Designing a small helical binder for UspA

The site on UspA, a universal stress protein from Archangium, posed a problem of mixed chemistry. Leucines, valines and tyrosines lay beside charged side chains and glycine-containing loops with exposed backbone. A binder had to cover the oily parts while offering partners to any polar groups it took away from water.

The target sequence was: MKKFLVGVDGSDLSLRALRKAGEYAFGVKAQLVLAYALAPVSHLSEVYTGQLAELEASDRKNGEVILRDAARVARESGCEVSVVMLNGSPAVALAERAEHDKDIDLVVVGSRGLGAMASAILGSVTDKLVRDCKKPVLVVH

The starting design, a 64-residue minibinder, was: MELAKNFLKLSKRVTDRTIELVREGKLEEAEKEFKYLVKLIEIMGPKAFNEIGREIKRRKKEGN

Co-folded model of the target and the binder:
Amino acid sequence: MKKFLVGVDGSDLSLRALRKAGEYAFGVKAQLVLAYALAPVSHLSEVYTGQLAELEASDRKNGEVILRDAARVARESGCEVSVVMLNGSPAVALAERAEHDKDIDLVVVGSRGLGAMASAILGSVTDKLVRDCKKPVLVVH
Amino acid sequence: MELAKNFLKLSKRVTDRTIELVREGKLEEAEKEFKYLVKLIEIMGPKAFNEIGREIKRRKKEGN
Repeated sequence: MKKFLVGVDGSDLSLRALRKAGEYAFGVKAQLVLAYALAPVSHLSEVYTGQLAELEASDRKNGEVILRDAARVARESGCEVSVVMLNGSPAVALAERAEHDKDIDLVVVGSRGLGAMASAILGSVTDKLVRDCKKPVLVVH
Repeated sequence: MELAKNFLKLSKRVTDRTIELVREGKLEEAEKEFKYLVKLIEIMGPKAFNEIGREIKRRKKEGN
């Protein structure tokens, strides 16, 4: 069974990407796999361990809300839908999942995933994914 | 808005420490602390901003 891997982060652009993915997936009878990337930050400092643990816990809770809401939207397409939390930065995590799951035919992301201002500060997840992913990437504007 | 609150709280603590190290003339330590702040913002900033934006939109739909 073909799968489309959709990166979601709760932004409007990621939801637009998800809806477009659902349109295409329905046409070819592919499943939607919705992915949220959990960012492990505990390695960044030995000084702030308690605060980093709180941040990681709240990241997980945020990801659970985002995936639940995204799955509701995705099911409107009529496709079979599953969700997954991935570990790592979004671009790396999505590329690695796509490489190691032979049933994933396409990776779908929004053009920025984030506001333009945040993307300028942090670089583009989409740009890195397009450069590094070994499978086709659909970028939705 | 737990993620955004925790991110902002930690970011402020790291920023304050960086500024204090600069004032004390401990510039090598200040640079290390500043690089940690930049990395923290890079990794968690987008998530925090998205959470805030989602909450604002949710509140507008509820008429709050």

Target and binder were modeled together, so all the structures and binding outcomes here are predictions, not measurements.

The binder met the target with two helices. The first lay along the target helix running through Q51, L55 and S58. The second passed the target's Y48 and L44 and reached toward D12. Each step mutated the parent sequence, meaning the best design so far, and was compared with it.

Step 1 made L3Y, and the design was predicted to bind far more weakly. In the first helix, the leucine had rested against the target's L55, S58, D59 and N62. Tyrosine lost N62, and the binder's I43 and M44 lost contacts too, suggesting that the long, flat ring disturbed how both helices sat.

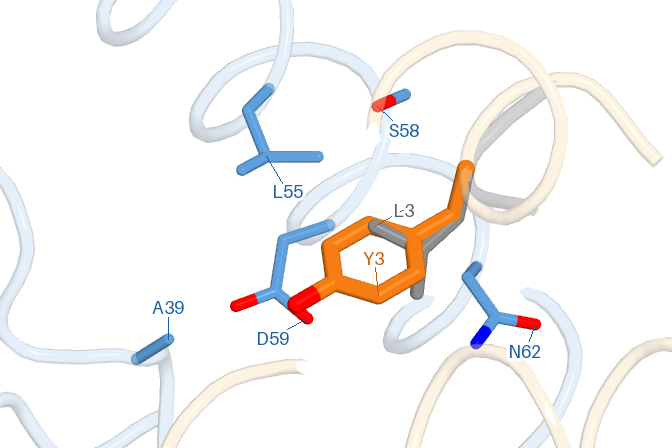
L3Y near target L55, S58, D59 and N62, with the old side chain gray, the new one orange and target residues blue. Only one of the repeated predictions is pictured each time, with dashes for its possible hydrogen bonds; some don't hold up in repeat predictions, and the text doesn't count them.

Step 2, S11A, left predicted binding about the same. Neither side chain at this first-helix position made lasting contact with the target, so removing the hydroxyl had little to act on. The starting design remained the parent.

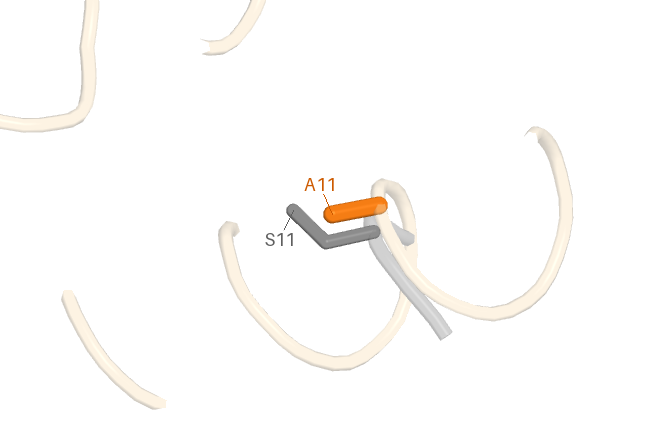
S11A, with no target residue close enough to be drawn.

Step 3 combined K47R, E51H and K57Y in the second helix and gave a much poorer predicted binder. Arginine kept the lysine's salt bridge to target D59 and hydrogen bond to the A37 backbone, but lost the bond to target Y36. Position 51 only grazed target N62, before and after. Uncharged tyrosine at 57 gave up the salt bridge to target D12, a plausible cost, though this step could not separate the mutations.

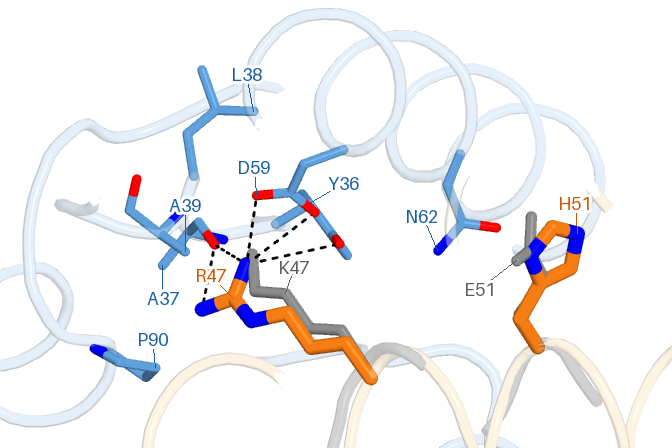
K47R and E51H near target Y36, A37, D59 and N62.

With R13L, I41S and F49H, step 4 produced a design predicted to bind more tightly. Binder position 13 traded an arginine against target Y48 for a leucine against Q51, while S41 and H49 made no sustained target contact. Farther along, binder P46 met target G115 and N50 hydrogen-bonded to the G10 backbone, although R54 lost its salt bridge to D69. The second helix may have settled better against the loops, but no single mutation could be credited. All three entered the parent sequence.

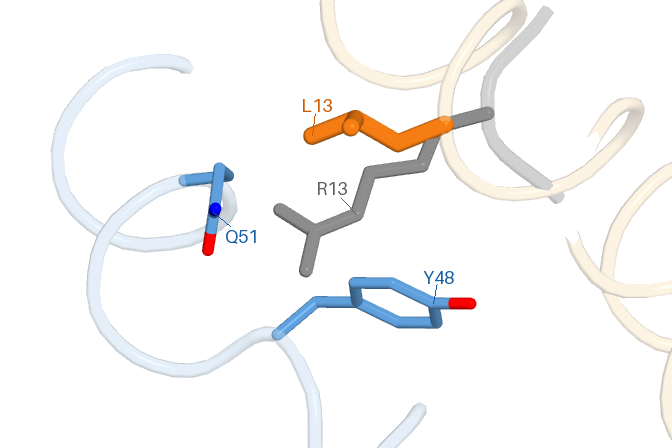
R13L beside target Y48 and Q51.

Step 5 tried L3G, which was predicted to bind more weakly. Glycine, having no side chain, only brushed the target's L55 and S58 and left D59 and N62 uncovered. It also tends to loosen helices. With both a larger and a smaller residue faring worse, leucine's size and shape seemed to suit this spot.

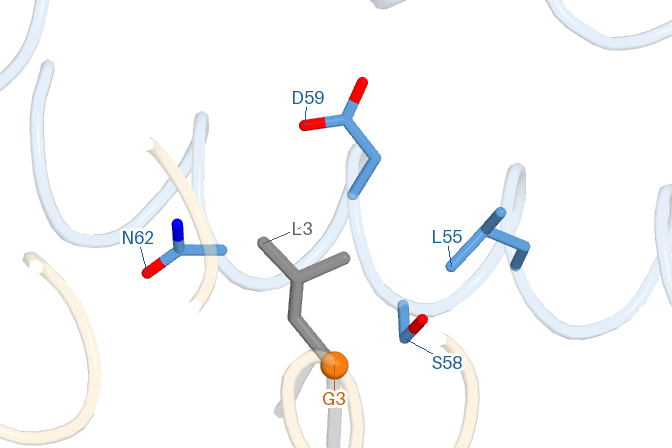
L3G facing target L55, S58, D59 and N62.

E33D, in step 6, made little difference to predicted binding. The second-helix glutamate had both hydrogen-bonded to target Y48 and leaned against it. The shorter aspartate kept only the hydrogen bond, suggesting that the extra carbon mattered little. The parent kept E33.

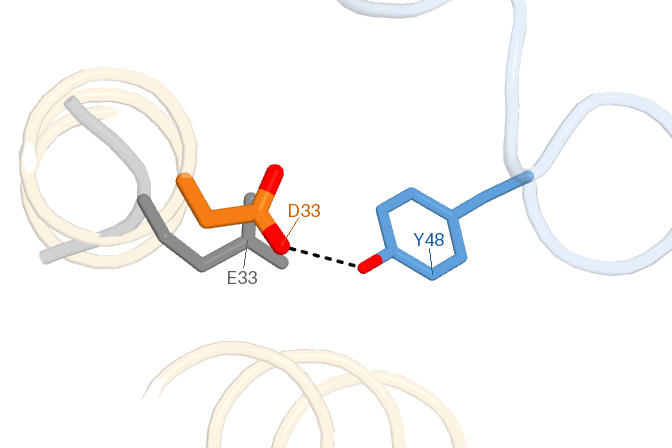
E33D beside target Y48.

Step 7 brought together L10I, R17K and E51Y, yielding a poorer predicted binder. Isoleucine touched the same target residues as leucine had, Y48, Q51 and L52, and binder positions 17 and 51 stayed at the fringe. Binder N50 lost some contact with target G10, but the contacts offered no clear explanation.

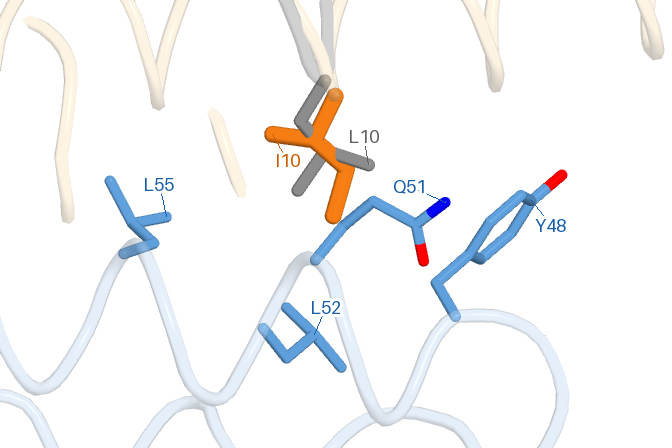
L10I among target Y48, Q51, L52 and L55.

In step 8, R17E was predicted to bind about as well as the parent and was not kept. The first-helix arginine had only skimmed target V47 and Y48, and glutamate skimmed Y48. Reversing the charge was probably tolerated because this position lay at the edge of the interface.

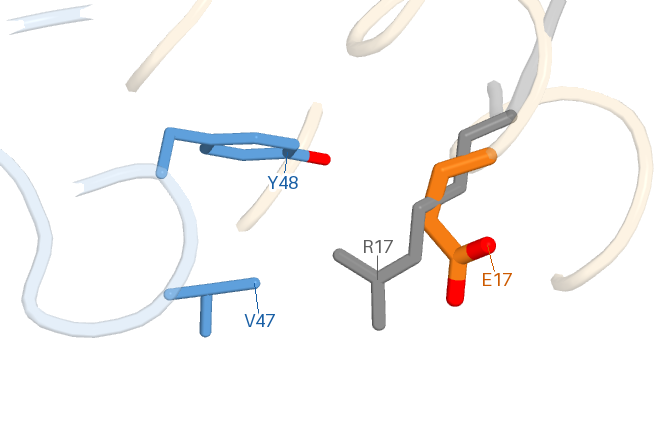
R17E near target V47 and Y48.

Step 9 introduced L3A, N50E and E51R, and the result was predicted to bind much more weakly. Of the leucine's target partners, alanine held only S58, and the binder's E2 and K9 lost their salt bridges to target K61 and E54. Glutamate at 50 shifted the backbone hydrogen bond from target G10 to S11, while R51 hardly reached N62. Shrinking L3 was a likely contributor, given step 5, but the charge changes could also have counted.

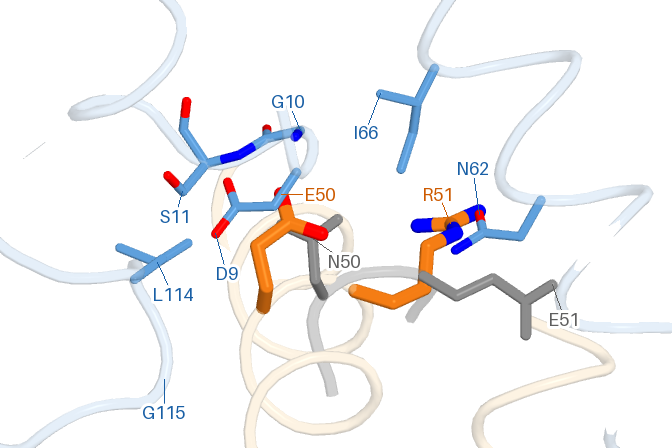
N50E and E51R near target G10, S11, N62 and L114.

Step 10, with E2D, I43M and M44A, had no clear effect on predicted binding. Aspartate preserved the salt bridge to target K61. In the second helix, alanine at 44 kept target L55 but lost V41 and D59, while methionine at 43 spread from V41 onto P40 and L44. One neighbor's gain may have offset the other's loss. The parent was unchanged.

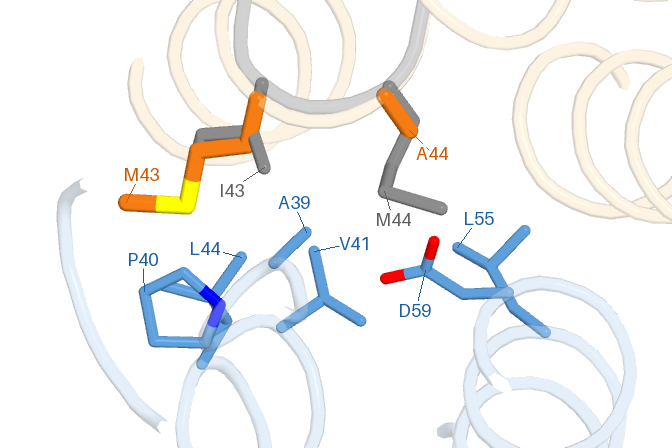
I43M and M44A near target P40, V41, L44 and L55.

Step 11 made P46T, a poorer predicted binder. The proline ring in the second helix had nestled against the target's L114 and G115. Threonine held neither, and binder N50 lost its hydrogen bond to the G10 backbone. Proline is often unwelcome within a helix, but here its compact ring and restricted backbone may have positioned this stretch against the target's loops.

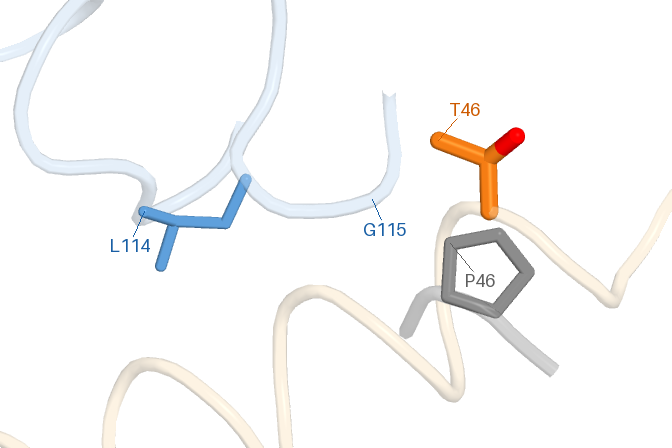
P46T beside target L114 and G115.

Step 12 changed the binder's own tyrosine by Y36F, and the design was predicted to bind more tightly. Phenylalanine kept the contacts with target L44, S45 and Y48 and added L52. Removing the hydroxyl probably let the ring sit more comfortably in this largely oily patch, since burying a polar group without a partner is costly. Binder M44 also gained target A39, though N6 and K9 lost their polar links to E54. Y36F joined the parent sequence.

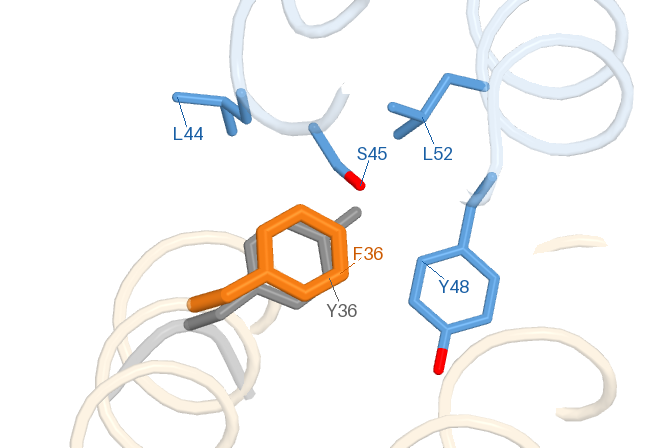
Binder Y36F among target L44, S45, Y48 and L52.

L3R, N6Q and M44I together, in step 13, gave a far poorer predicted binder. Arginine formed a salt bridge with target D59 but left L55, and glutamine hydrogen-bonded to S58. Isoleucine at 44 retained only target V41, losing A39, L55 and D59, and binder E2 lost its bridge to K61. The new polar bonds apparently did not repay these losses.

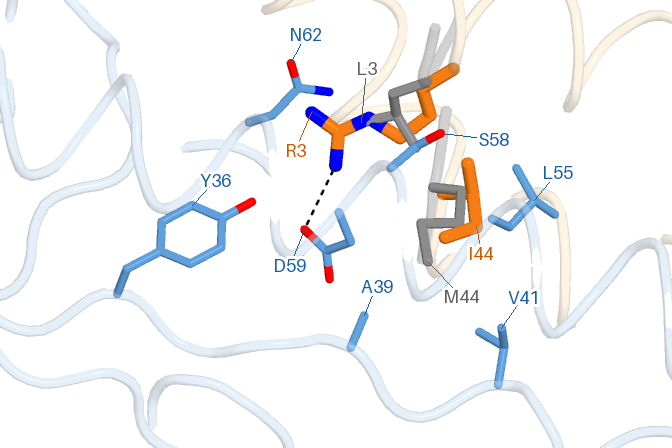
L3R and M44I near target V41, L55, S58 and D59.

Step 14 combined L3N, L10W and E51H, and this design was predicted to bind far more weakly. Polar asparagine made only glancing contact where L3 had sat, and binder E2 again let go of target K61. Bulky tryptophan kept target Y48 and Q51 but exchanged L52 for L55, while H51 remained marginal. The first helix may have been poorly seated, though the blame could not be apportioned.

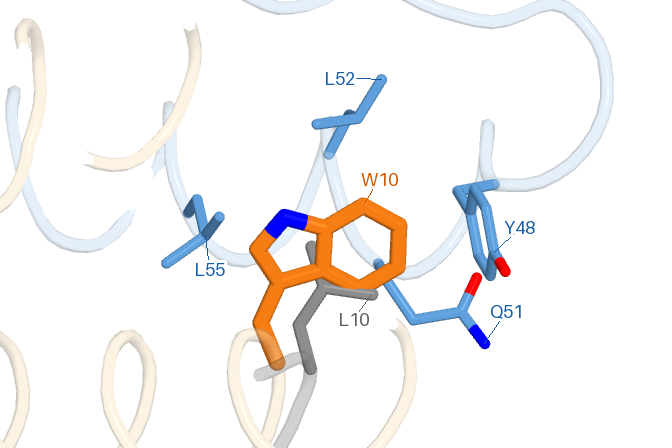
L10W among target Y48, Q51, L52 and L55.

In step 15, R17E, E33Y and P46Q made a poorer predicted binder. Tyrosine at 33 touched target Y48 without the glutamate's hydrogen bond. Glutamine at 46 kept target G115 but lost L114, as did binder N50. Since R17E alone had changed little on an earlier parent, the other two mutations were likelier causes, and step 11 had already shown position 46 to be sensitive.

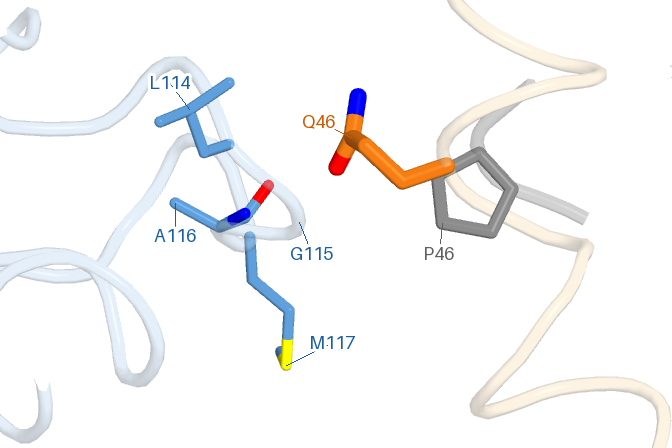
P46Q near target L114 and G115.

Step 16 tested E51Y alone, and it was predicted to bind more weakly. Both side chains scarcely reached target N62, so direct contacts did not explain the result. Elsewhere, binder E2 lost target S58 and K61, and L3 lost L55. The glutamate's charge may have helped indirectly, as every design that replaced it had fared worse. This mutation might also have accounted for step 7.

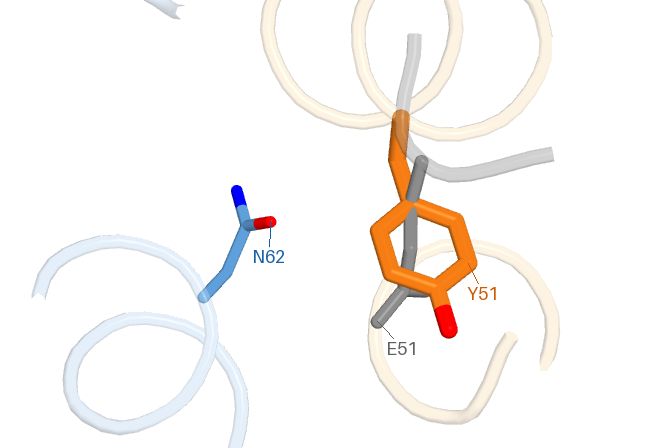
E51Y near target N62.

K47R by itself, in step 17, left predicted binding essentially unchanged. Arginine reproduced the lysine's hydrogen bonds to target Y36 and the A37 backbone, as well as its salt bridge to D59. Either positive hydrogen-bond donor seemed to serve, and the parent kept lysine. This pointed toward E51H or K57Y in step 3, although the parent had changed since then.

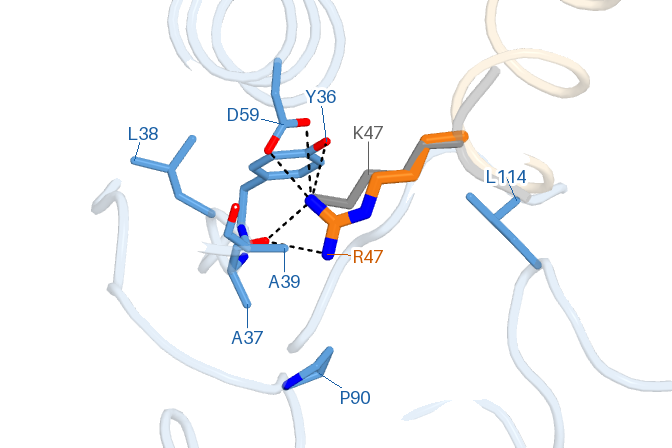
K47R near target Y36, A37, A39 and D59.

Step 18 made L10F, L40D and N50A, producing a much poorer predicted binder. Phenylalanine kept the leucine's partners, target Y48, Q51 and L52. Alanine at 50 could not hydrogen-bond to the target's G10 backbone through its side chain, and aspartate at 40 placed a charge near the nonpolar V41, L52 and L55. Either was a plausible cost, but neither was isolated.

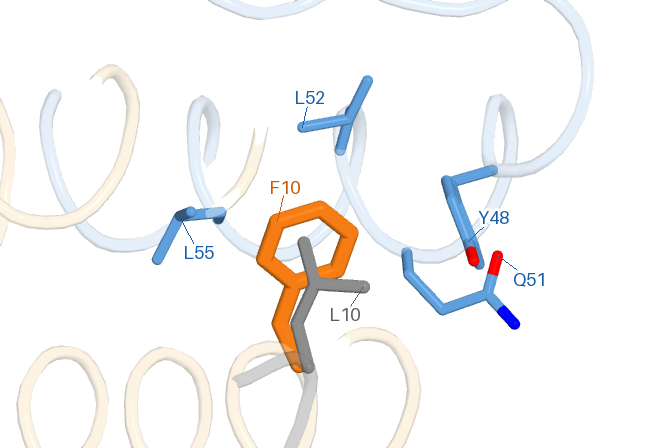
L10F among target Y48, Q51, L52 and L55.

Step 19, combining V14A, F36M and K39R, was predicted to bind much like the parent and was not adopted. Alanine nearly lost touch with target Y48. Methionine at 36 kept target L44 and Y48 but not S45 or L52, and arginine lay against L44 as lysine had. Binder L40 gained target V41 and L44, perhaps compensating. A nonpolar side chain at 36 may thus have mattered more than a ring.

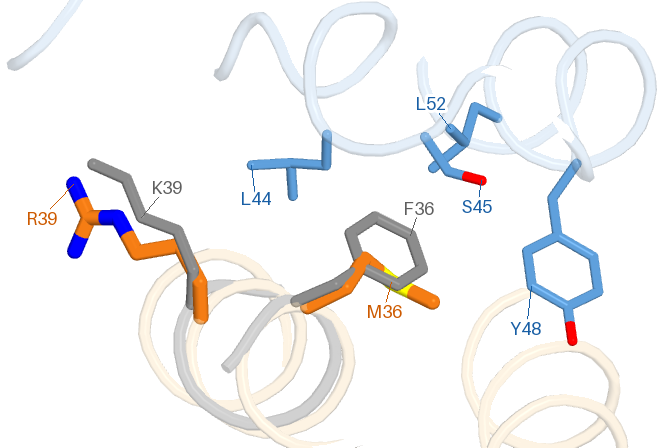
F36M and K39R near target L44, S45, Y48 and L52.

The best design overall came from step 12 and carried R13L, I41S, F49H and Y36F. It was predicted to bind far more tightly than the starting design, and its interface was modeled with confidence.

Its sequence was: MELAKNFLKLSKLVTDRTIELVREGKLEEAEKEFKFLVKLSEIMGPKAHNEIGREIKRRKKEGN

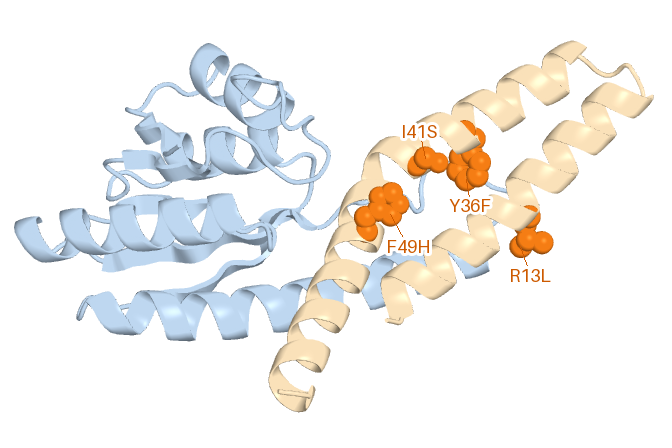
The final complex, with the target pale blue, the binder pale orange and side chains that differ from the start as orange spheres.

The predictions favored a nonpolar center with well-placed polar groups around it. The clearest preferences were for leucine at binder position 3, against the target's L55 to N62 stretch, phenylalanine over tyrosine at 36, against L44, Y48 and L52, and proline at 46, against L114 and G115. Binder L10, I43 and M44 filled out the center, though their individual shares were not isolated. L13, S41 and H49 were favored as a set.

Around that center, the favored designs had lysine or arginine at 47 for target Y36, A37 and D59, and an acid at 33 for Y48. They also kept an acid at 2 for target K61, asparagine at 50 for the G10 backbone and lysine at 57 for D12, though these were varied only alongside other mutations. Binder positions 11 and 17 tolerated the single changes tried. The predictions argued against replacing L3 or P46, against replacing E51 despite its slight contact, and, less certainly, against a charge at 40 or a large aromatic residue at 10.